# Editing a nanobody against a TIGR01244 family phosphatase

The nanobody covered a patch of helix on a TIGR01244 family phosphatase from Phyllobacteriaceae, together with nearby loops and strands. This surface mixed small and hydrophobic residues with amides and positive charges. All structures and binding changes described here were predicted by computation, and none was measured.

Target sequence: MDIKYIAADVAVCGQISQADIAALRAQGFKSLICNRPDGESADQVDAEDIRSVAVAAGLEFRFIPVSPATGITPDNLQNTIDALEELPRPIFAYCRSGARSANLYQAAVMRGARP

Starting nanobody: QVQLVESGGGPVEAGGSLRLSCAASGRTLNDYGLAWFRQAPGKEREFLSVLLWLLGFTSIADSVKGRFTMSRDPAKITVYLQMNGLKPEDTAVYYCAAVEVANFWLAEEGKGYYDWGQGTQVTVSS

A model of the two together, with the target as the first chain:
């Protein structure tokens, strides 16, 4: 995993697998956000399979997909604002590369979300 | 419009390193990402990396991951491409480009770019 902090307690990353959850917990992350819609590549682990392992490990989980076709929408923006207010920190967000996760975070903070 | 000026290209021996610079001006960059592309003779333009200016987040193409890194200097309003372990196959014109934040996730697909620099030549000898 190539984890990149975009704020003191918010990090982004590319696609992860179930095997990565133990490492994320060990690094002190309390919450995961999946920003990647299912089915973008054949080797992608579905969001539900990540959620299942994350929750079993004691992490909070949100699925807030950003489709390349539709981008940032009122719904995924509002859900991200809510997640940044509600989720225990530190927060780890992922998509294919981390780019959508970083962009959605920036858009949410610009709309007044908690950094 | 974002104005972009690349520099730092030139000849280099295989296995060597170069650092490219792209100085930006003309607009506040908070709503932009900056990217590096290259184009080898007879080939299509290839995405290398993109940086989201405000947050400093970077993404880099798998083909150059581990050898190339992208960074910025906010004081100089400049992004860099550090290229290590250069191979003859890296010989190309390297371009800097700007993309709006609204299109940032398209950057890795080579889409959404609207302002381009003139490019800088990198030539890697064997």
């Amino acid at each position: 995993m190539d984890i990149k902090y975009i704020a003191a307690d918010v990090a982004v990353c590319g696609q992860i697998s179930q095997a990565d959850i133990a490492a994320l917990r060990a690094q002190g992350f309390k919450s995961l956000i999946c920003n990647r819609p299912d089915g973008e590549s054949a080797d992608q682990v579905d969001a539900e399979d990540i959620r299942s392992v994350a929750v079993a490990a004691g992490l909070e989980f949100r699925f807030i997909p950003v489709s390349p076709a539709t981008g940032i929408t009122p719904d995924n923006l509002q859900n991200t604002i809510d997640a940044l207010e509600e989720l225990p920190r530190p927060i780890f967000a992922y998509c294919r590369s981390g780019a959508r996760s970083a962009n959605l975070y920036q858009a949410a903070v610009m709309r007044g979300a908690r950094p | 419009q974002v104005q972009l000026v690349e520099s730092g290209g030139g000849p280099v021996e295989a296995g060597g390193s170069l650092r490219l610079s792209c100085a930006a001006s003309g607009r506040t960059l908070n709503d932009y990402g900056l990217a590096w592309f290259r184009q080898a003779p007879g080939k299509e333009r290839e995405f290398l990396s993109v940086l989201l200016w405000l947050l400093g987040f970077t993404s880099i193409a798998d083909s150059v991951k581990g050898r190339f890194t992208m960074s910025r200097d906010p004081a100089k309003i400049t992004v860099y491409l550090q290229m290590n372990g250069l191979k003859p196959e890296d010989t190309a014109v390297y371009y800097c480009a700007a993309v709006e934040v609204a299109n940032f996730w398209l950057a890795e697909e080579g889409k959404g770019y609207y302002d381009w620099g003139q490019g800088t030549q990198v030539t890697v000898s064997s």

Residues are numbered sequentially along each chain, without an antibody numbering scheme. Each trial edited the template, the best design up to that point, and was compared with it.

## Trial 1: F104I

The binder's Phe104, in CDR3, lay against target Ala99 and Asn103. With isoleucine there, the design scored below the template. No reliable pose emerged, though isoleucine's branch close to the backbone may have fitted poorly against this helix.

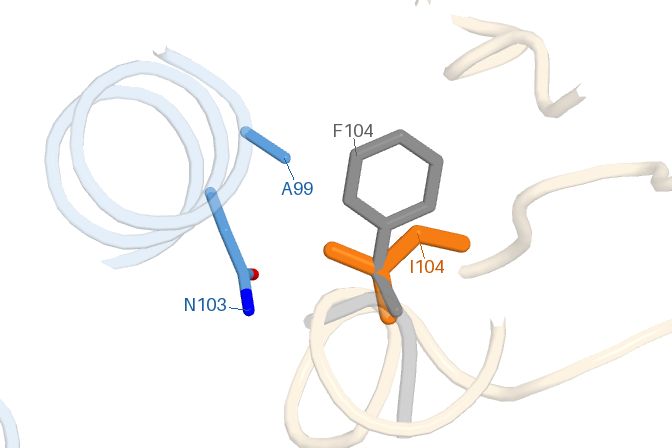
F104I beside target Ala99 and Asn103, with the old side chain gray, the new one orange and target residues blue. Here and below, any dashes link polar atoms that lie close in one sampled model; the text counts only contacts that most of the models share.

## Trial 2: F57L

Leucine replaced the binder's Phe57, a CDR2 residue touching target Lys4, Val12, Gly98, Ala99 and Ala102. The edit was expected to reduce affinity sharply, and the binder's placement became uncertain. A broad ring probably covered these mostly small residues better than leucine could.

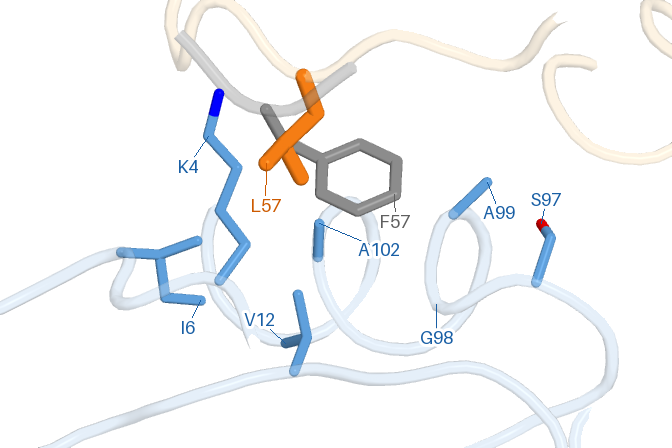
F57L with target Lys4, Val12, Gly98, Ala99 and Ala102.

## Trial 3: G56N

The binder's Gly56, in CDR2, had no lasting contact with the target. Asparagine scored above it, and G56N entered the template. Asn56 made no steady contact either, but neighboring Leu55 gained packing against target Ala102. The edit may have worked indirectly, by adjusting the loop's shape.

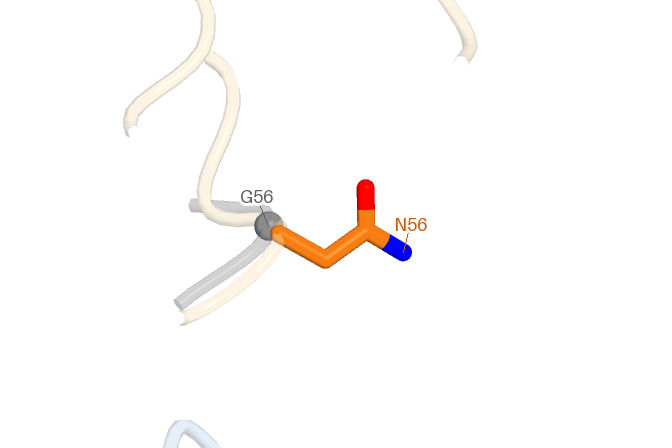
G56N, with no target residue close enough to be drawn.

## Trial 4: L55S and F57W

Two CDR2 residues changed together: Leu55, which rested on target Ile6, Ala102, Tyr105 and Gln106, and Phe57, whose contacts now included target Ile6 too. The pair scored far below the template and gave no dependable pose. Serine may have stripped away hydrophobic packing, or tryptophan may have been too bulky.

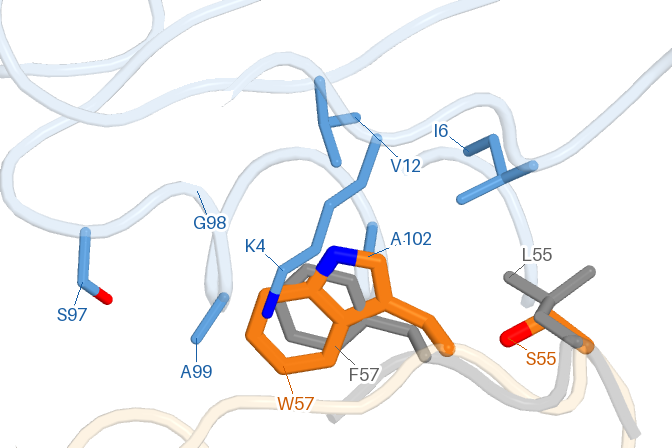
L55S and F57W with target Lys4, Ile6, Val12 and Ala102.

## Trial 5: L52I and F104Y

The binder's Leu52, in CDR2, touched target Ala102 and Gln106, while its Phe104 touched target Ala99 and Asn103. Changing them to isoleucine and tyrosine was expected to reduce affinity. Without a trustworthy pose, the cost could not be assigned to either the shifted branch or the added hydroxyl.

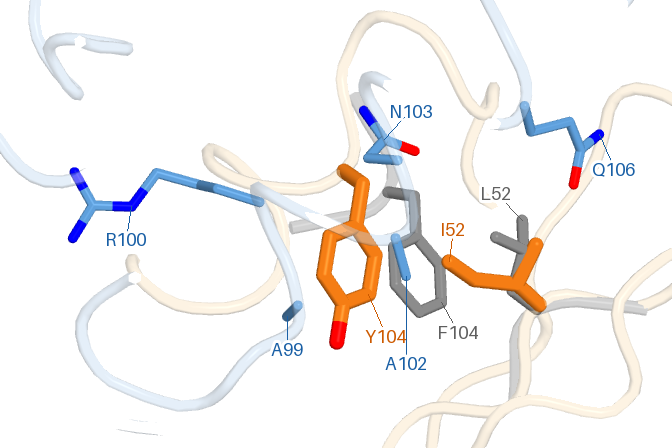
L52I and F104Y with target Ala99, Ala102, Asn103 and Gln106.

## Trial 6: L54R and L55T

The binder's Leu54 leaned on target Gln106, next to Leu55 and its hydrophobic contacts around target Ile6 and Tyr105. With arginine and threonine in their places, the design scored far below the template. Its pose was unresolved. Both edits made a nonpolar stretch of CDR2 more polar, and either could have been responsible.

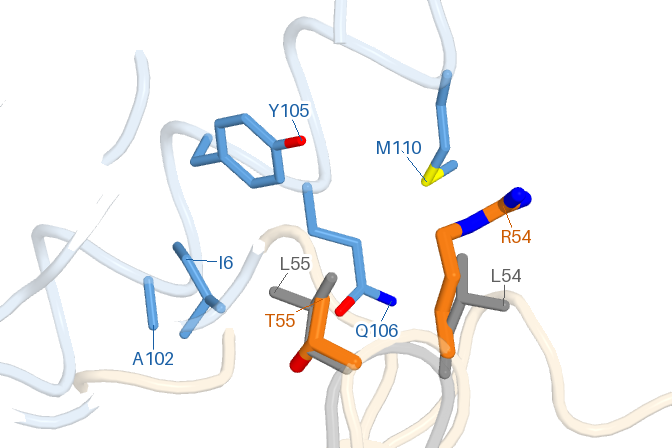
L54R and L55T with target Ile6, Ala102, Tyr105 and Gln106.

## Trial 7: S59A

The binder's Ser59, in CDR2, only grazed target Lys4 and Ser97. Alanine was expected to reduce affinity greatly, and no convincing pose was found. Such faint contacts did not explain the loss, although the hydroxyl may have supported the binder's own structure.

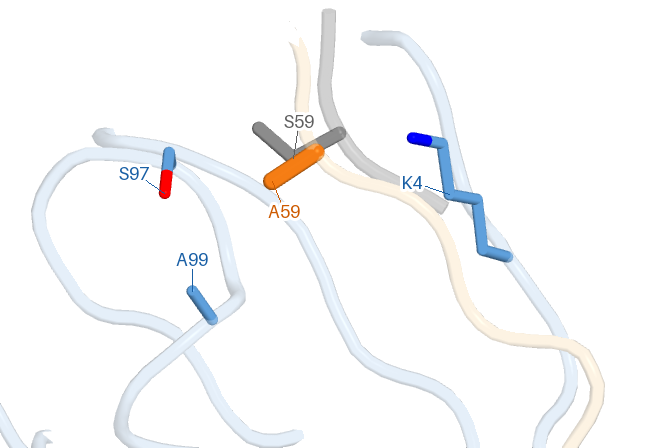
S59A with target Lys4, Ser97 and Ala99.

## Trial 8: L54D

Aspartate replaced the binder's Leu54, whose only partner was target Gln106. This variant fell far below the template in score and could not be placed reliably. A short, charged side chain is costly to shield from water and probably could not reproduce leucine's packing along the glutamine.

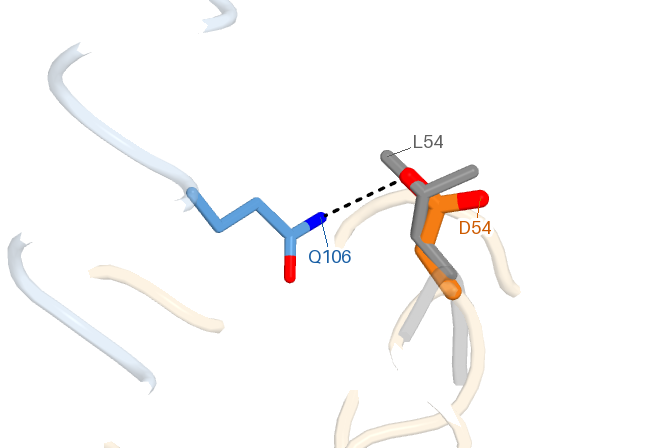
L54D beside target Gln106.

## Trial 9: L52E and F57M

Glutamate replaced the binder's Leu52, which touched target Ala102 and Gln106, and methionine replaced Phe57, which spanned the patch around target Val12 and Gly98. A large reduction in affinity was expected, and the pose was uncertain. A buried charge, the missing ring, or both could have accounted for it.

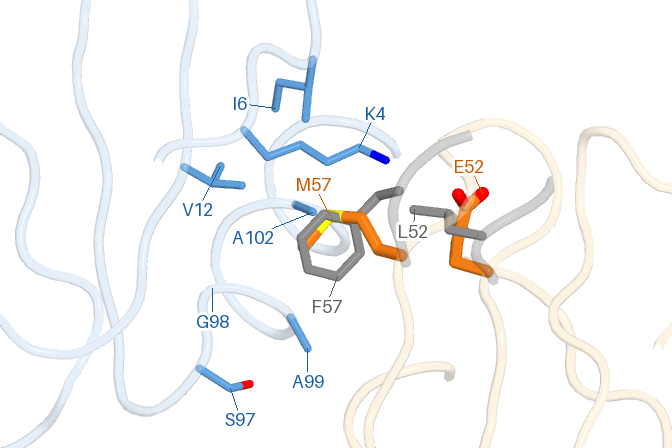
L52E and F57M with target Lys4, Val12, Gly98 and Ala102.

## Trial 10: Y113K

The binder's Tyr113, in CDR3, made no consistent target contact. The lysine variant scored far above the template and replaced it. Lys113 also stayed clear of the target, while the binder's Trp105 gained packing on target Val66 and Ser67. A change in how CDR3 settled was a possible cause, but the contacts did not establish one.

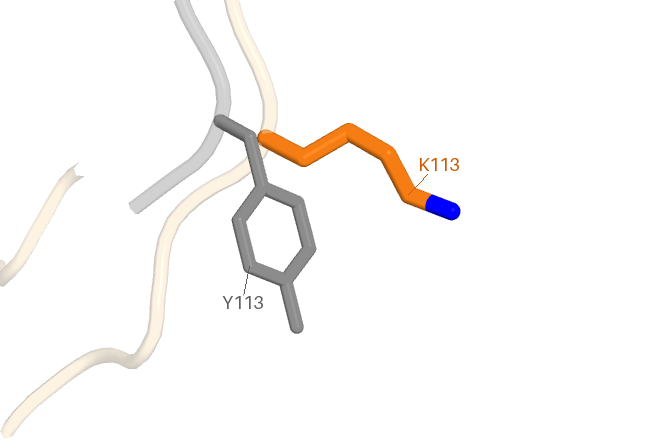
Y113K, with no target residue near enough to appear.

## Trial 11: N30G

In CDR1, the binder's Asn30 formed a backbone hydrogen bond to target Gln106. Glycine was expected to enhance affinity, and the edit was kept. Gly30 only brushed Gln106, but the binder's Asn103, in CDR3, gained packing on target Gly71 and hydrogen bonds to target Ile72 and Asn103. Glycine's flexibility may have let the loops seat more closely.

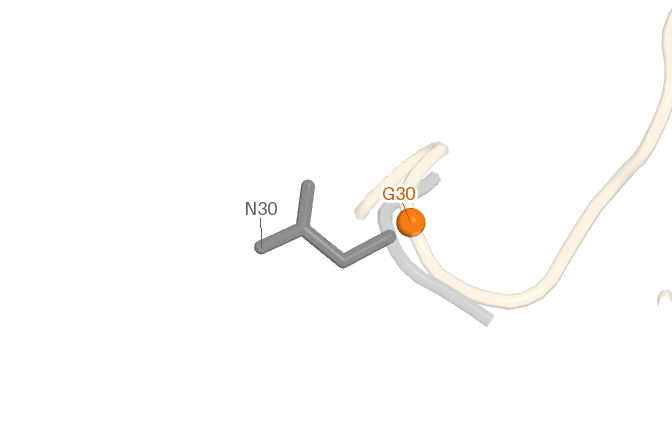
N30G, with no target residue within drawing range.

## Trial 12: L52I

The binder's Leu52, still against target Ala102 and Gln106, became isoleucine, this time alone. The design scored far below the template. Ile52 kept Ala102 but lost Gln106. In CDR3, Val101 gained target Gln106 and Met110, while the binder's Asn103 and Phe104 lost contacts. Moving the branch point apparently disturbed the fit beyond this one residue.

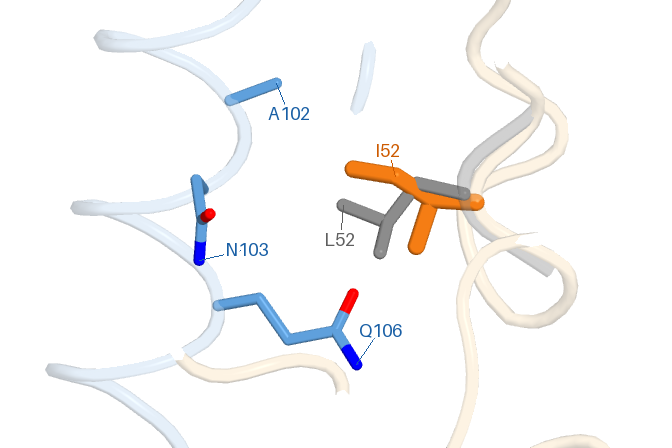
L52I with target Ala102, Asn103 and Gln106.

## Trial 13: A102L and F104L

Two CDR3 residues became leucine. Ala102 had scarcely reached target Asn103, whereas Phe104 had packed on target Ala99 and Asn103 and bonded to the latter through its backbone. Together the edits were expected to enhance affinity, and both joined the template.

The pose shifted. Leu102 packed on target Ala107, Met110 and Arg111, and Leu104 kept the contacts with target Asn103. The binder's Asp31 reached target Met110, its Asn56 formed a backbone hydrogen bond to target Lys4, and its framework Asp62 made a salt bridge with target Arg96. Some contacts were lost, including binder Leu52 with target Gln106. The added hydrophobic coverage plausibly helped, but this trial could not separate the edits.

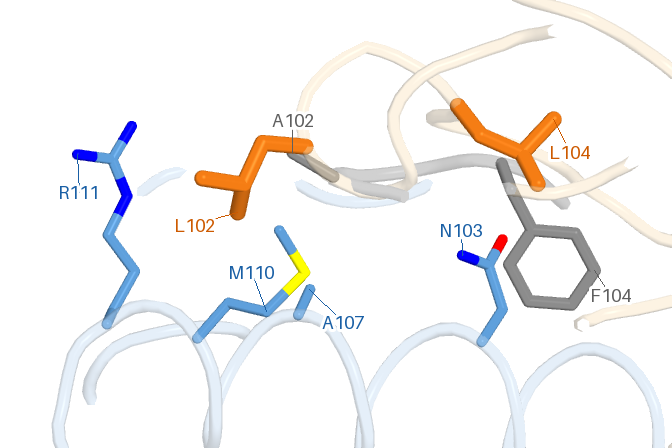
A102L and F104L with target Asn103, Ala107, Met110 and Arg111, the old binder laid onto the new pose.

## Trial 14: L102A

The binder's Leu102, lying on target Ala107, Met110 and Arg111, was returned to alanine while Leu104 stayed. The reversal scored far below the template. The pose moved again, leaving the alanine in marginal contact with target Ile72, and the backbone hydrogen bonds from binder Asn56 and Leu104 disappeared. With Leu104 present, Leu102 appeared to anchor the arrangement.

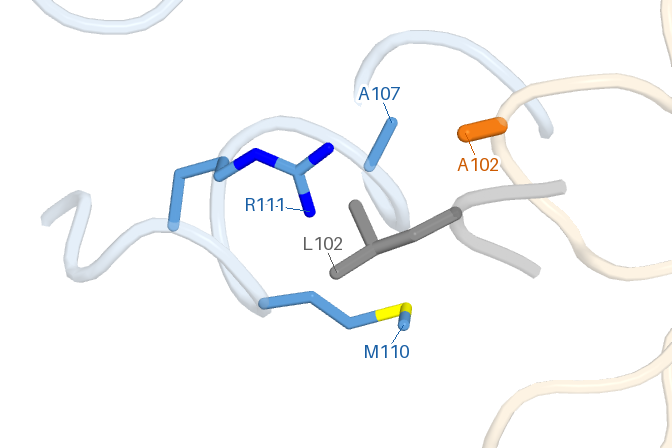
L102A with target Ala107, Met110 and Arg111.

## Trial 15: L106V

The binder's Leu106, in CDR3, packed against target Pro68, Gly71 and Arg100. Shortening it to valine was expected to reduce affinity. Val106 held only Pro68, probably for lack of reach. New contacts from the binder's Ala107 and Glu108 evidently did not compensate.

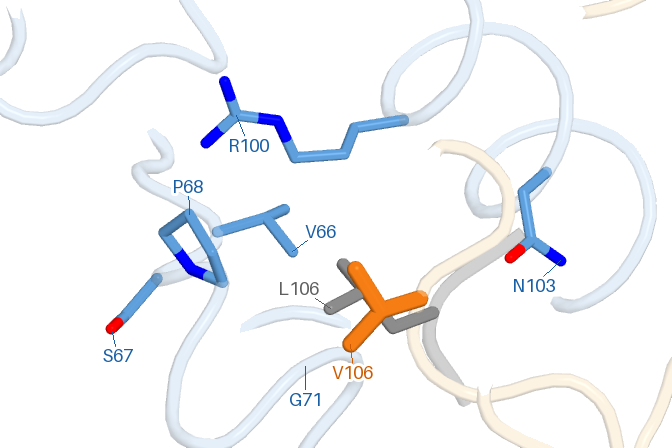
L106V with target Pro68, Gly71 and Arg100.

## Trial 16: L102G

Glycine removed the side chain with which binder Leu102 covered target Ala107, Met110 and Arg111. The score dropped far below the template's. Gly102 had no stable contact, and although a few contacts formed elsewhere, the backbone bond between binder Trp105 and target Ile72 was lost. As with alanine, the likely cause was an uncovered nonpolar patch.

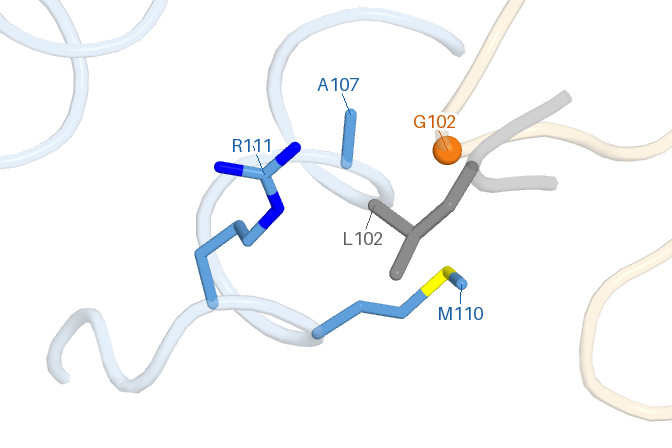
L102G with target Ala107, Met110 and Arg111.

## Trial 17: L55R and L106I

Arginine replaced the binder's Leu55, which touched target Ile6, Ala102, Tyr105 and Gln106, and isoleucine replaced Leu106, which touched target Pro68, Gly71 and Arg100. The combination was expected to reduce affinity substantially. Arg55 kept Ile6 and Tyr105 and hydrogen-bonded to the Ile6 backbone, but lost Ala102 and Gln106. Ile106 lost Gly71, and several backbone hydrogen bonds elsewhere broke. Poorer packing at either site could have contributed.

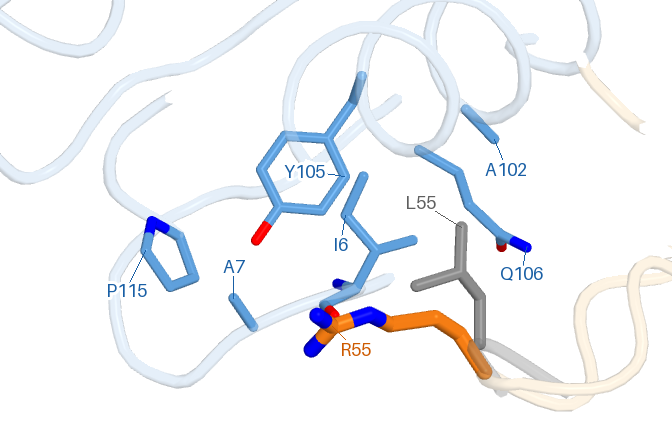
L55R with target Ile6, Ala102, Tyr105 and Gln106.

## The resulting design

The best design came from trial 13 and carried N30G, G56N, A102L, F104L and Y113K. It scored far above the starting nanobody, and its interface was predicted with confidence.

Final nanobody: QVQLVESGGGPVEAGGSLRLSCAASGRTLGDYGLAWFRQAPGKEREFLSVLLWLLNFTSIADSVKGRFTMSRDPAKITVYLQMNGLKPEDTAVYYCAAVEVLNLWLAEEGKGKYDWGQGTQVTVSS

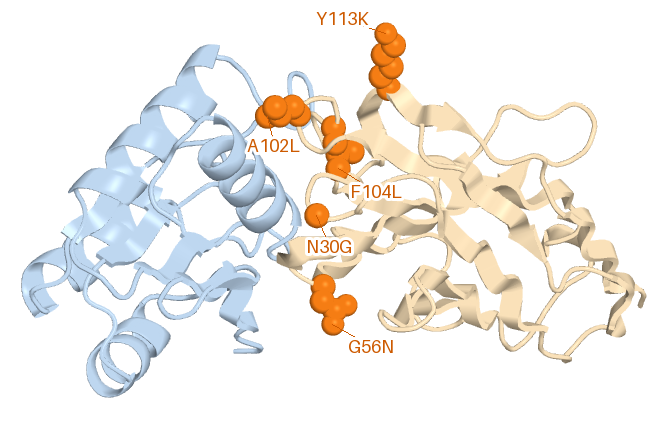
The final complex, with the target pale blue, the binder pale orange and side chains that differ from the start as orange spheres.

## What this target wants from a binder

The predictions favored hydrophobic packing from two loops. In CDR2, they preferred Phe57 over the patch around target Val12 and Gly98, Leu52 on target Ala102, and Leu54 on target Gln106. Leu55 covered target Ile6 and Tyr105, though it was only ever changed alongside another residue. In CDR3, they favored Leu102 across target Ala107, Met110 and Arg111, beside Val101, and Leu106 reaching target Pro68, Gly71 and Arg100. Leu104 was accommodated on target Asn103, but its own benefit was never isolated.

Polar contacts completed the modelled interface. The binder's backbone bonded to target Lys4, Ile72, Asn103 and Gln106. Binder Asp62 and Glu108 paired with target Arg96, and Glu108 also with Arg100, although neither acid was edited. The predictions also preferred Gly30, Asn56, Ser59 and Lys113 in the binder, despite little or no target contact when they were tested.

The predictions argued against shrinking binder positions 102 and 106, removing the ring at 57, placing an acid at 54, or using isoleucine at 52 or 104. Every design that made the CDR2 leucines polar or charged also scored far lower. Even swaps between similar hydrophobic residues could be costly, suggesting that this surface called for the right side-chain shape as well as nonpolar character.